# Side-chain edits in a minibinder against a polyketide cyclase/dehydrase

The site on this polyketide cyclase/dehydrase from Pseudomonadota posed a problem of mixed chemistry. Its leucines, valines, methionines and phenylalanines lay beside acidic and basic residues, so a binder had to cover nonpolar surface while accommodating charges of both signs. All structures and binding effects described here were computed, and none was measured.

Target sequence: MFNLGNMLNLGSTDPVIGKADTIIRCSSRELFKYIGEDLFQNYPKWSPEVKELAQLTSGPVKLGTVGRQVRVDQGRRSESKFKVSAFEPDVRLTFTGVSEPFRCTYELQEITPEESVKLTFSFELLELLAVMRPVEGLVRAAVKNGAVKTVQNIKQLIETDQVANTPSQ

Starting 65-residue, three-helix binder: KLTDEEKRRIIKRIKKFMKKVRKEGRRTGDYEKAERILKFYEELIEDILNDKELSPYYFLAFFYK

The predicted pose of the binder on its target:
Amino acid sequence: MFNLGNMLNLGSTDPVIGKADTIIRCSSRELFKYIGEDLFQNYPKWSPEVKELAQLTSGPVKLGTVGRQVRVDQGRRSESKFKVSAFEPDVRLTFTGVSEPFRCTYELQEITPEESVKLTFSFELLELLAVMRPVEGLVRAAVKNGAVKTVQNIKQLIETDQVANTPSQ
Amino acid sequence: KLTDEEKRRIIKRIKKFMKKVRKEGRRTGDYEKAERILKFYEELIEDILNDKELSPYYFLAFFYK
């Protein structure tokens, strides 16, 4: 039975998770500097929907860093805060919505030391509201597609920089 | 990219849900909440028909302000 109170206020306990990985020709240090230490400089580059980004806490990015983003996704503007909830240099970065139930995790695993890294990105929607059930398949696809785009965008950015810094071929 | 058949199935499901939302809005008198939900799904149908790429933040922006 539907009622309107349930449609916006009650969530499912079943999280939605989308995960993707890719192999990037770089070291884990290079990658982590780009995505983690320089998060507030680079995030809009791999996620162009981010139109405004500000660090609300002072100092270098670390566990507990809080940021604010304004996104425009398919014409829909939103503003949200997120908190760095894991910051393990060269290994893992997680940020979690302050008021929204989402979590993004970047995991780095060197495949060949100093040469290649497997980047795994996860987007978790920590609850699924009853109002979202008719389109659950679309939500799951959106989360998966977003994860795929994220790792491919980061790969392209890192590897294009390497080409740009290489003497002309 | 969704096939025409996949689009028809999803849109049929959305429209069936929208009927339930309209009925519930009339039953409870909560017209503002019902209209907000209906507008979201009307726009989603348009996006589906136009093959727009969906983002998880599209759903978060509506549901979790």
């Amino acid at each position: 039975m539907f009622n309107l109170g349930n449609m916006l206020n009650l969530g499912s306990t079943d999280p939605v998770i989308g995960k993707a990985d890719t192999i990037i020709r770089c070291s884990s240090r290079e990658l982590f500097k780009y995505i983690g230490e320089d998060l507030f400089q680079n995030y809009p580059k791999w996620s162009p929907e981010v139109k405004e980004l500000a660090q609300l806490t002072s100092g270098p990015v670390k566990l507990g860093t809080v940021g604010r983003q304004v996104r425009v996704d398919q014409g829909r503007r939103s503003e949200s805060k997120f908190k760095v909830s894991a910051f393990e240099p060269d290994v893992r970065l997680t940020f979690t919505g302050v008021s929204e139930p989402f979590r993004c995790t970047y995991e780095l695993q060197e495949i060949t030391p100093e040469e290649s890294v497997k980047l795994t990105f996860s987007f978790e929607l920590l609850e699924l509201l009853a109002v979202m059930r008719p389109v659950e398949g679309l939500v799951r696809a959106a989360v998966k597609n977003g994860a795929v785009k994220t790792v491919q965008n980061i790969k392209q950015l890192i590897e294009t920089d390497q080409v740009a810094n290489t003497p002309s071929q | 990219k969704l096939t025409d058949e996949e689009k028809r199935r999803i849109i049929k499901r959305i429209k069936k849900f929208m009927k339930k939302v309209r009925k519930e809005g009339r039953r409870t008198g909560d017209y503002e909440k019902a209209e907000r939900i209906l507008k979201f799904y009307e726009e989603l149908i348009e996006d589906i028909l136009n093959d727009k790429e969906l983002s998880p933040y599209y759903f978060l922006a509506f549901f979790y302000k």

Each design was made from the best so far, called the working design, and compared with it. All edited residues belonged to the binder.

## Phe17→Tyr and Pro56→Phe

With Phe17→Tyr and Pro56→Phe installed, the design was predicted to be a roughly equivalent binder. In helix 1, Tyr17 kept target Phe2, Met7 and Pro134 but lost Val131. In helix 3, Phe56 exchanged target Ala142 for Gly146. Both larger side chains occupied much the same surfaces as before, and neither was kept.

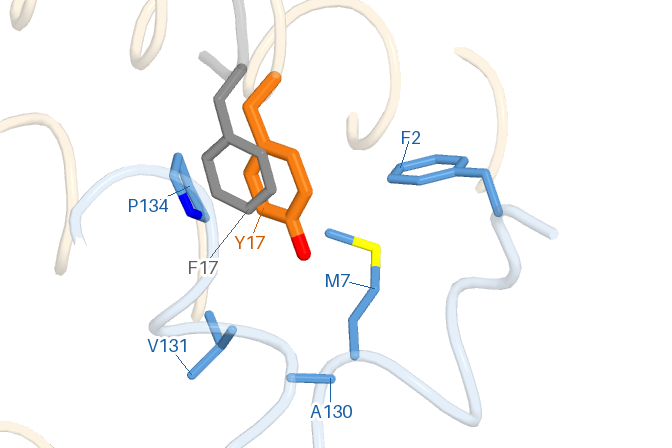
Phe17→Tyr near target Phe2, Met7 and Pro134, with the old side chain gray, the new one orange and target residues blue. Each close-up shows one of several predicted models, with close polar atoms joined by dashes; the text follows the consensus of the predictions, so the two can differ.

## Ser55→Trp

The modelled outcome of Ser55→Trp was a less stable complex. In the loop before helix 3, serine had hydrogen-bonded to target Asp73. Tryptophan lay against target Asp73 and Gly146 without that bond, which its bulk apparently could not replace. Serine stayed.

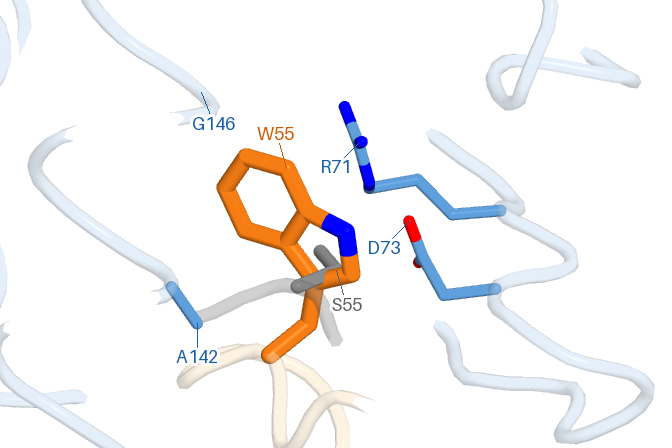
Ser55→Trp beside target Asp73 and Gly146.

## Tyr57→Asp

Predicted affinity increased following Tyr57→Asp. This helix 3 tyrosine had rested against target Arg71, Phe102 and Phe123. Aspartate gave up both phenylalanines but formed a salt bridge with Arg71, which probably outweighed repulsion from nearby target Glu49 and Asp73. The edit entered the working design.

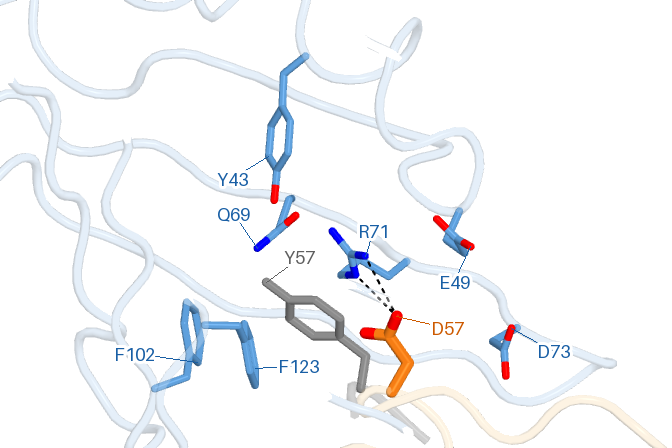
Tyr57→Asp among target Glu49, Arg71, Asp73, Phe102 and Phe123.

## Leu54→Asn

When introduced into this binder, Leu54→Asn impaired predicted binding and was discarded. The loop leucine had only grazed target Gln74, Leu138 and Ala142. Asparagine lost Leu138, while binder Phe59 parted from target Met132, suggesting that leucine helped organize the neighbouring nonpolar contacts.

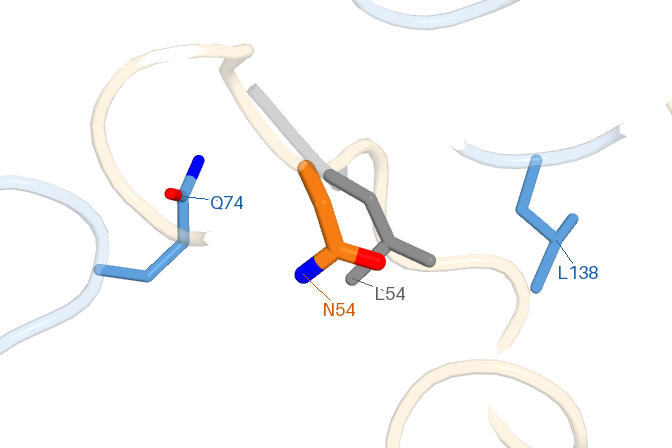
Leu54→Asn near target Gln74 and Leu138.

## Tyr58→Glu

With Tyr58→Glu in helix 3, the design was predicted to be a far inferior binder. Tyrosine had lain against target Arg76 and hydrogen-bonded to it. Glutamate lost both interactions and met target Asp73 instead, plausibly crowding negative charge beside binder Asp57. Tyrosine was retained.

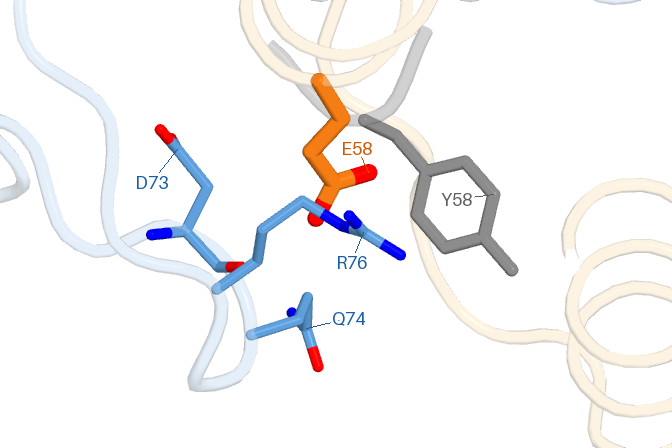
Tyr58→Glu beside target Asp73, Gln74 and Arg76.

## Leu60→Ala

Leu60→Ala left the computed stability of the complex about unchanged. Shortening this helix 3 side chain removed its contact with target Leu125, but binder Tyr64 took up that contact, perhaps compensating. The edit was not adopted.

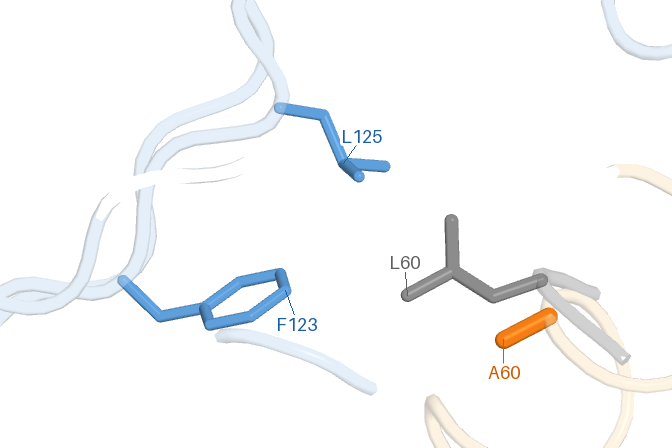
Leu60→Ala near target Phe123 and Leu125.

## Gly25→Lys

Expected affinity was roughly maintained following Gly25→Lys in helix 1. Glycine had made no persistent contact, and lysine merely brushed target Leu4, as might be expected of a peripheral position. The working design kept glycine.

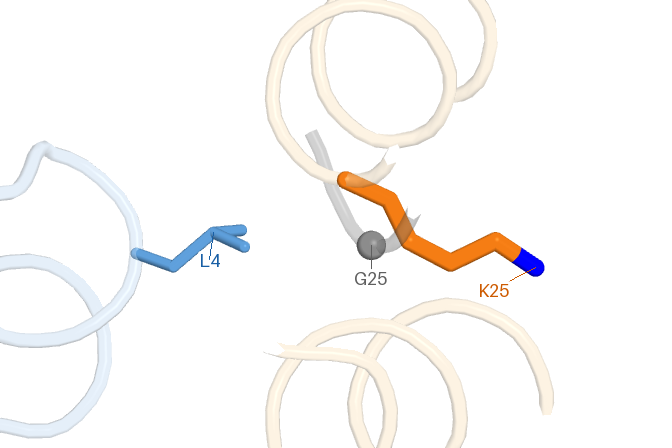
Gly25→Lys beside target Leu4.

## Leu54→Ser and Tyr64→Phe

Introduced together, Leu54→Ser and Tyr64→Phe severely impaired predicted binding and were dropped. Serine lost the loop's light contact with target Leu138. Phe64, in helix 3, stayed against target Pro101 and Leu129 but lacked tyrosine's hydrogen bond to the backbone of target Glu127. Either loss could have contributed.

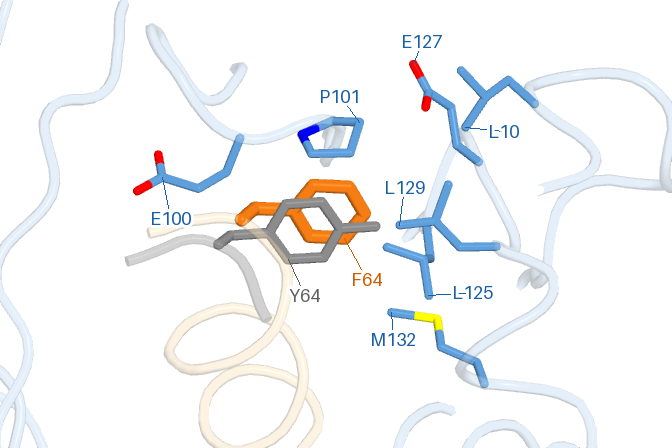
Tyr64→Phe among target Pro101, Glu127 and Leu129.

## Phe63→Tyr

With Phe63→Tyr installed, the design was predicted to be a superior binder. The helix 3 phenylalanine had contacted target Leu129, Val131 and Met132. Tyrosine settled against target Pro101, Leu125 and Leu129 and hydrogen-bonded to the backbone of Glu127 and Leu129. Its hydroxyl probably satisfied polar groups within this nonpolar patch, and the edit was carried forward.

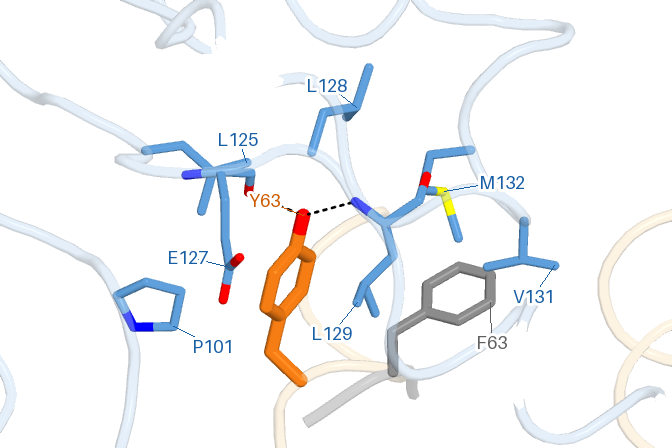
Phe63→Tyr among target Pro101, Leu125, Glu127 and Leu129.

## Ile10→Arg

Ile10→Arg destabilized the modelled complex and was rejected. Both side chains reached target Leu138 from helix 1, but a charged group presumably suited that leucine less well. Binder Arg13 also lost its hydrogen bond to the backbone of target Pro134.

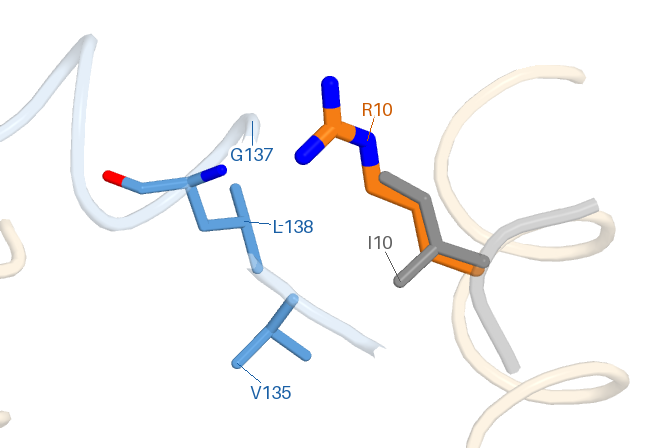
Ile10→Arg near target Val135 and Leu138.

## Asp30→Glu and Ala34→Leu

Predicted affinity held about level after Asp30→Glu and Ala34→Leu. The longer acid, in the loop after helix 1, made fuller contact with target Leu4, whereas Leu34 in helix 2 only skimmed it, as alanine had. Neither edit was kept.

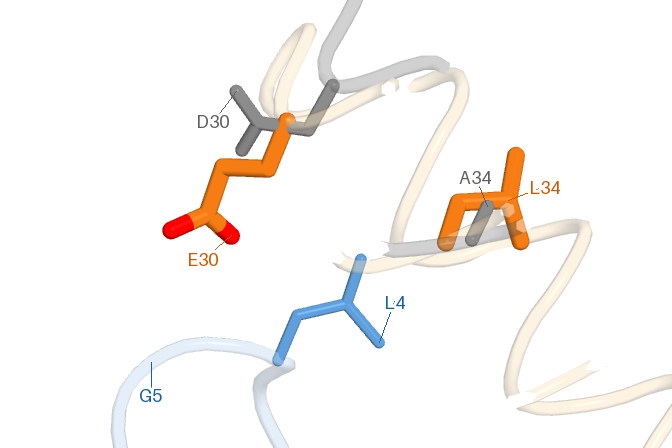
Asp30→Glu and Ala34→Leu beside target Leu4 and Gly5.

## Ile48→Trp

When placed in helix 2, Ile48→Trp weakened predicted binding. Tryptophan touched target Leu138, as isoleucine had, but binder Leu44 lost target Val135. The large ring may have disturbed the local fit, and isoleucine remained.

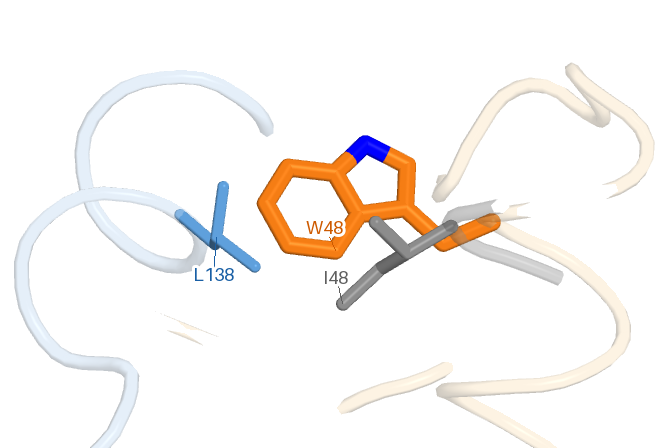
Ile48→Trp beside target Leu138.

## Phe59→Ile

With Phe59→Ile, the binder was expected to be far inferior. From helix 3, phenylalanine had spanned target Met132, Leu138, Val139 and Ala142, whereas isoleucine reached only Leu125 and Val139. Its β-branched shape may have fitted poorly, and the edit was discarded.

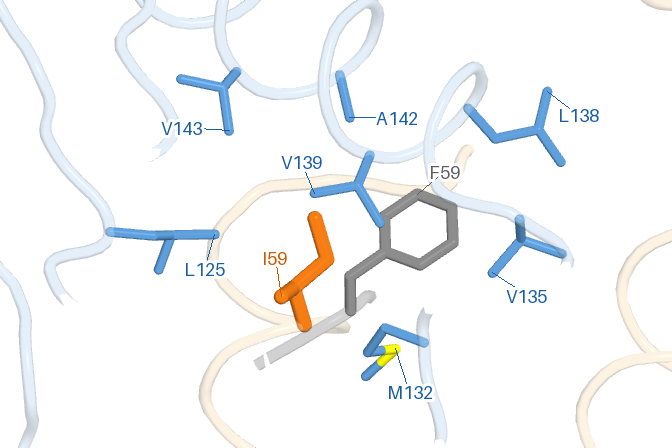
Phe59→Ile among target Leu125, Met132, Leu138, Val139 and Ala142.

## Phe59→Ala and Tyr64→Arg

The computed outcome of Phe59→Ala with Tyr64→Arg was a more stable complex, and both entered the working design. Alanine had the same reduced contacts as isoleucine, so those alone did not explain the contrast. Tyr64 had by now lain against target Ser78, Ser80 and Glu100; arginine hydrogen-bonded to Ser78 and formed a salt bridge with Glu100. These bonds offered a plausible explanation, although neither edit was tested alone.

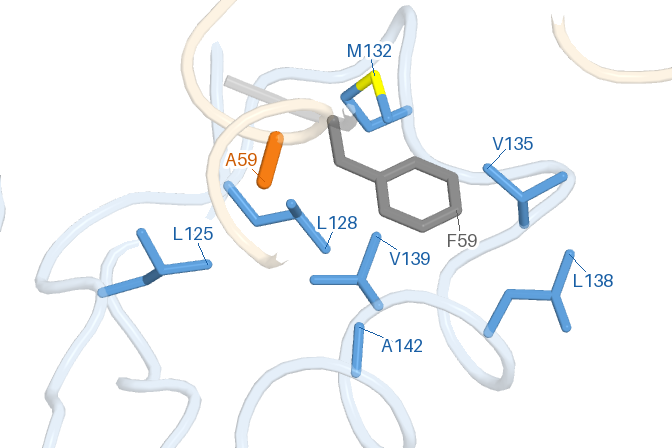
Phe59→Ala among target Leu125, Met132 and Val139.

## Tyr58→Thr and Ala59→Phe

Modelled affinity was approximately maintained following Tyr58→Thr and Ala59→Phe. Threonine lost the hydrogen bond to target Arg76 and scarcely reached it, while phenylalanine recovered target Leu138 and Ala142. A loss and a gain may have cancelled, and the pair was not adopted.

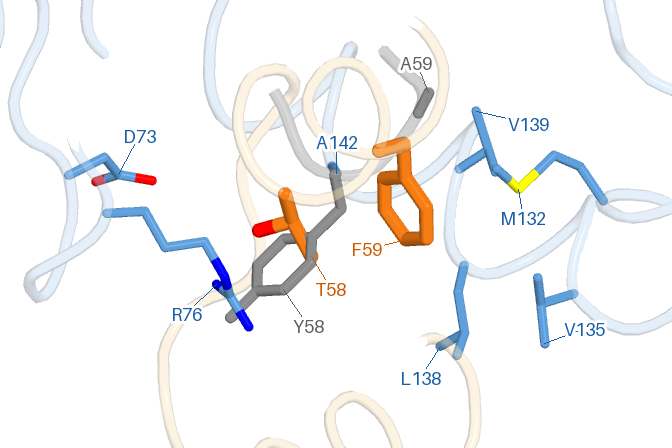
Tyr58→Thr and Ala59→Phe near target Arg76, Leu138, Val139 and Ala142.

## Phe17→Trp and Ala59→Phe

When introduced together, Phe17→Trp and Ala59→Phe improved predicted binding. Trp17 kept target Phe2, Met7 and Pro134 and exchanged Val131 for Arg133. Phe59 regained target Met132, Leu138 and Ala142, this time with binder Tyr58 intact. Broader aromatic coverage probably helped, although the two contributions could not be separated. Both edits were kept.

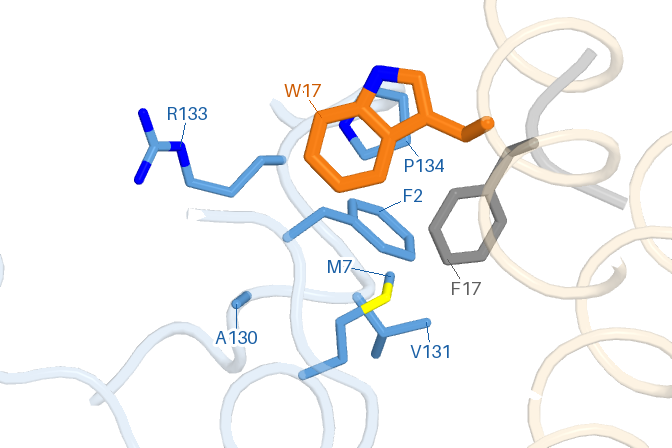
Phe17→Trp among target Phe2, Met7, Arg133 and Pro134.

## Leu44→Thr

With Leu44→Thr in helix 2, the binder was predicted to be about equivalent. Leucine had rested on target Val135, which threonine only grazed, but binder Phe40 gained that contact and perhaps compensated. The working design kept leucine.

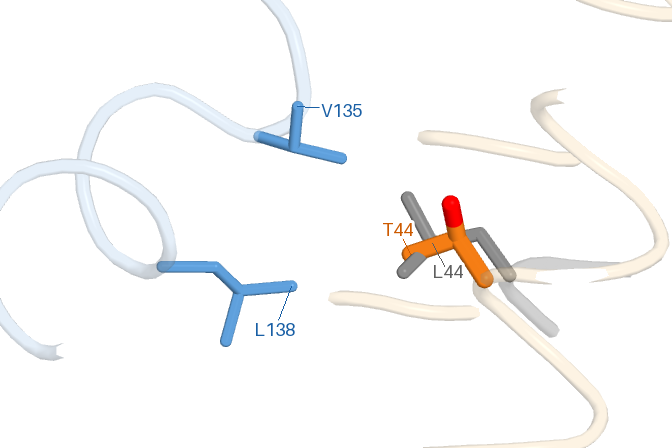
Leu44→Thr near target Val135 and Leu138.

## Leu44→Val

Leu44→Val destabilized the predicted complex and was not kept. Like threonine, valine only brushed target Val135 and Leu138, so its own contacts did not explain the difference. Binder Pro56 also lost target Phe123 and Val143, possibly reflecting a shift of helix 3.

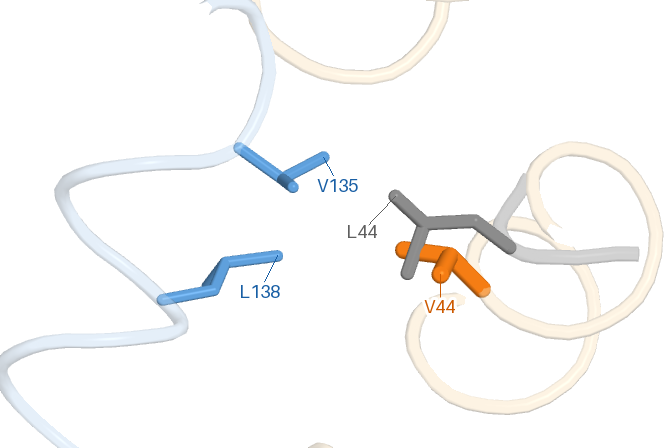
Leu44→Val near target Val135 and Leu138.

## The final design

The best design carried Phe17→Trp, Tyr57→Asp, Phe63→Tyr and Tyr64→Arg, with Phe59 restored. It was predicted to bind far better than the starting design, and its interface was modelled with confidence.

Final sequence: KLTDEEKRRIIKRIKKWMKKVRKEGRRTGDYEKAERILKFYEELIEDILNDKELSPDYFLAFYRK

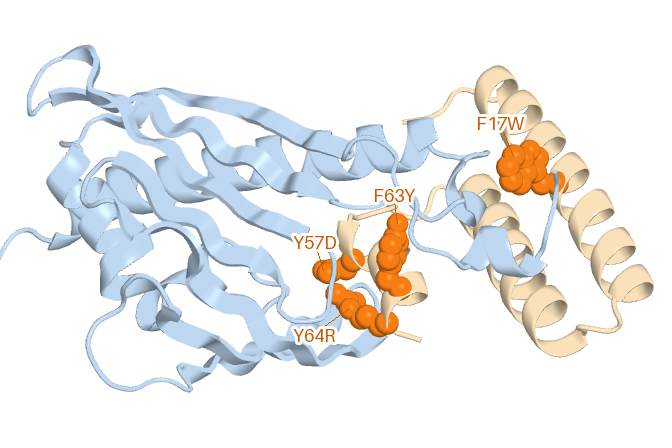
The final complex, with the target pale blue, the binder pale orange and side chains that differ from the start as orange spheres.

## What the target wanted from a binder

The predictions favoured an interface centred on binder helix 3, with polar groups matched to specific partners. Asp57 paired with target Arg71, Tyr58 with target Arg76, Tyr63 with the target backbone at Glu127 and Leu129, and the preceding loop's Ser55 with target Asp73. The favoured design also set Arg64 against target Ser78 and Glu100, Phe59 against the nonpolar patch around target Val139, and Trp17 against target Phe2, Met7 and Pro134, although Arg64 and Trp17 were introduced only in paired edits.

Near target Leu138, the predictions preferred aliphatic side chains at binder positions 10, 48 and 54 over charged, bulky and polar replacements, respectively. They also argued against tryptophan at 55, glutamate at 58, isoleucine at 59 and valine at 44. Binder positions 25, 30, 34 and 60 tolerated the edits tried but offered no predicted gain.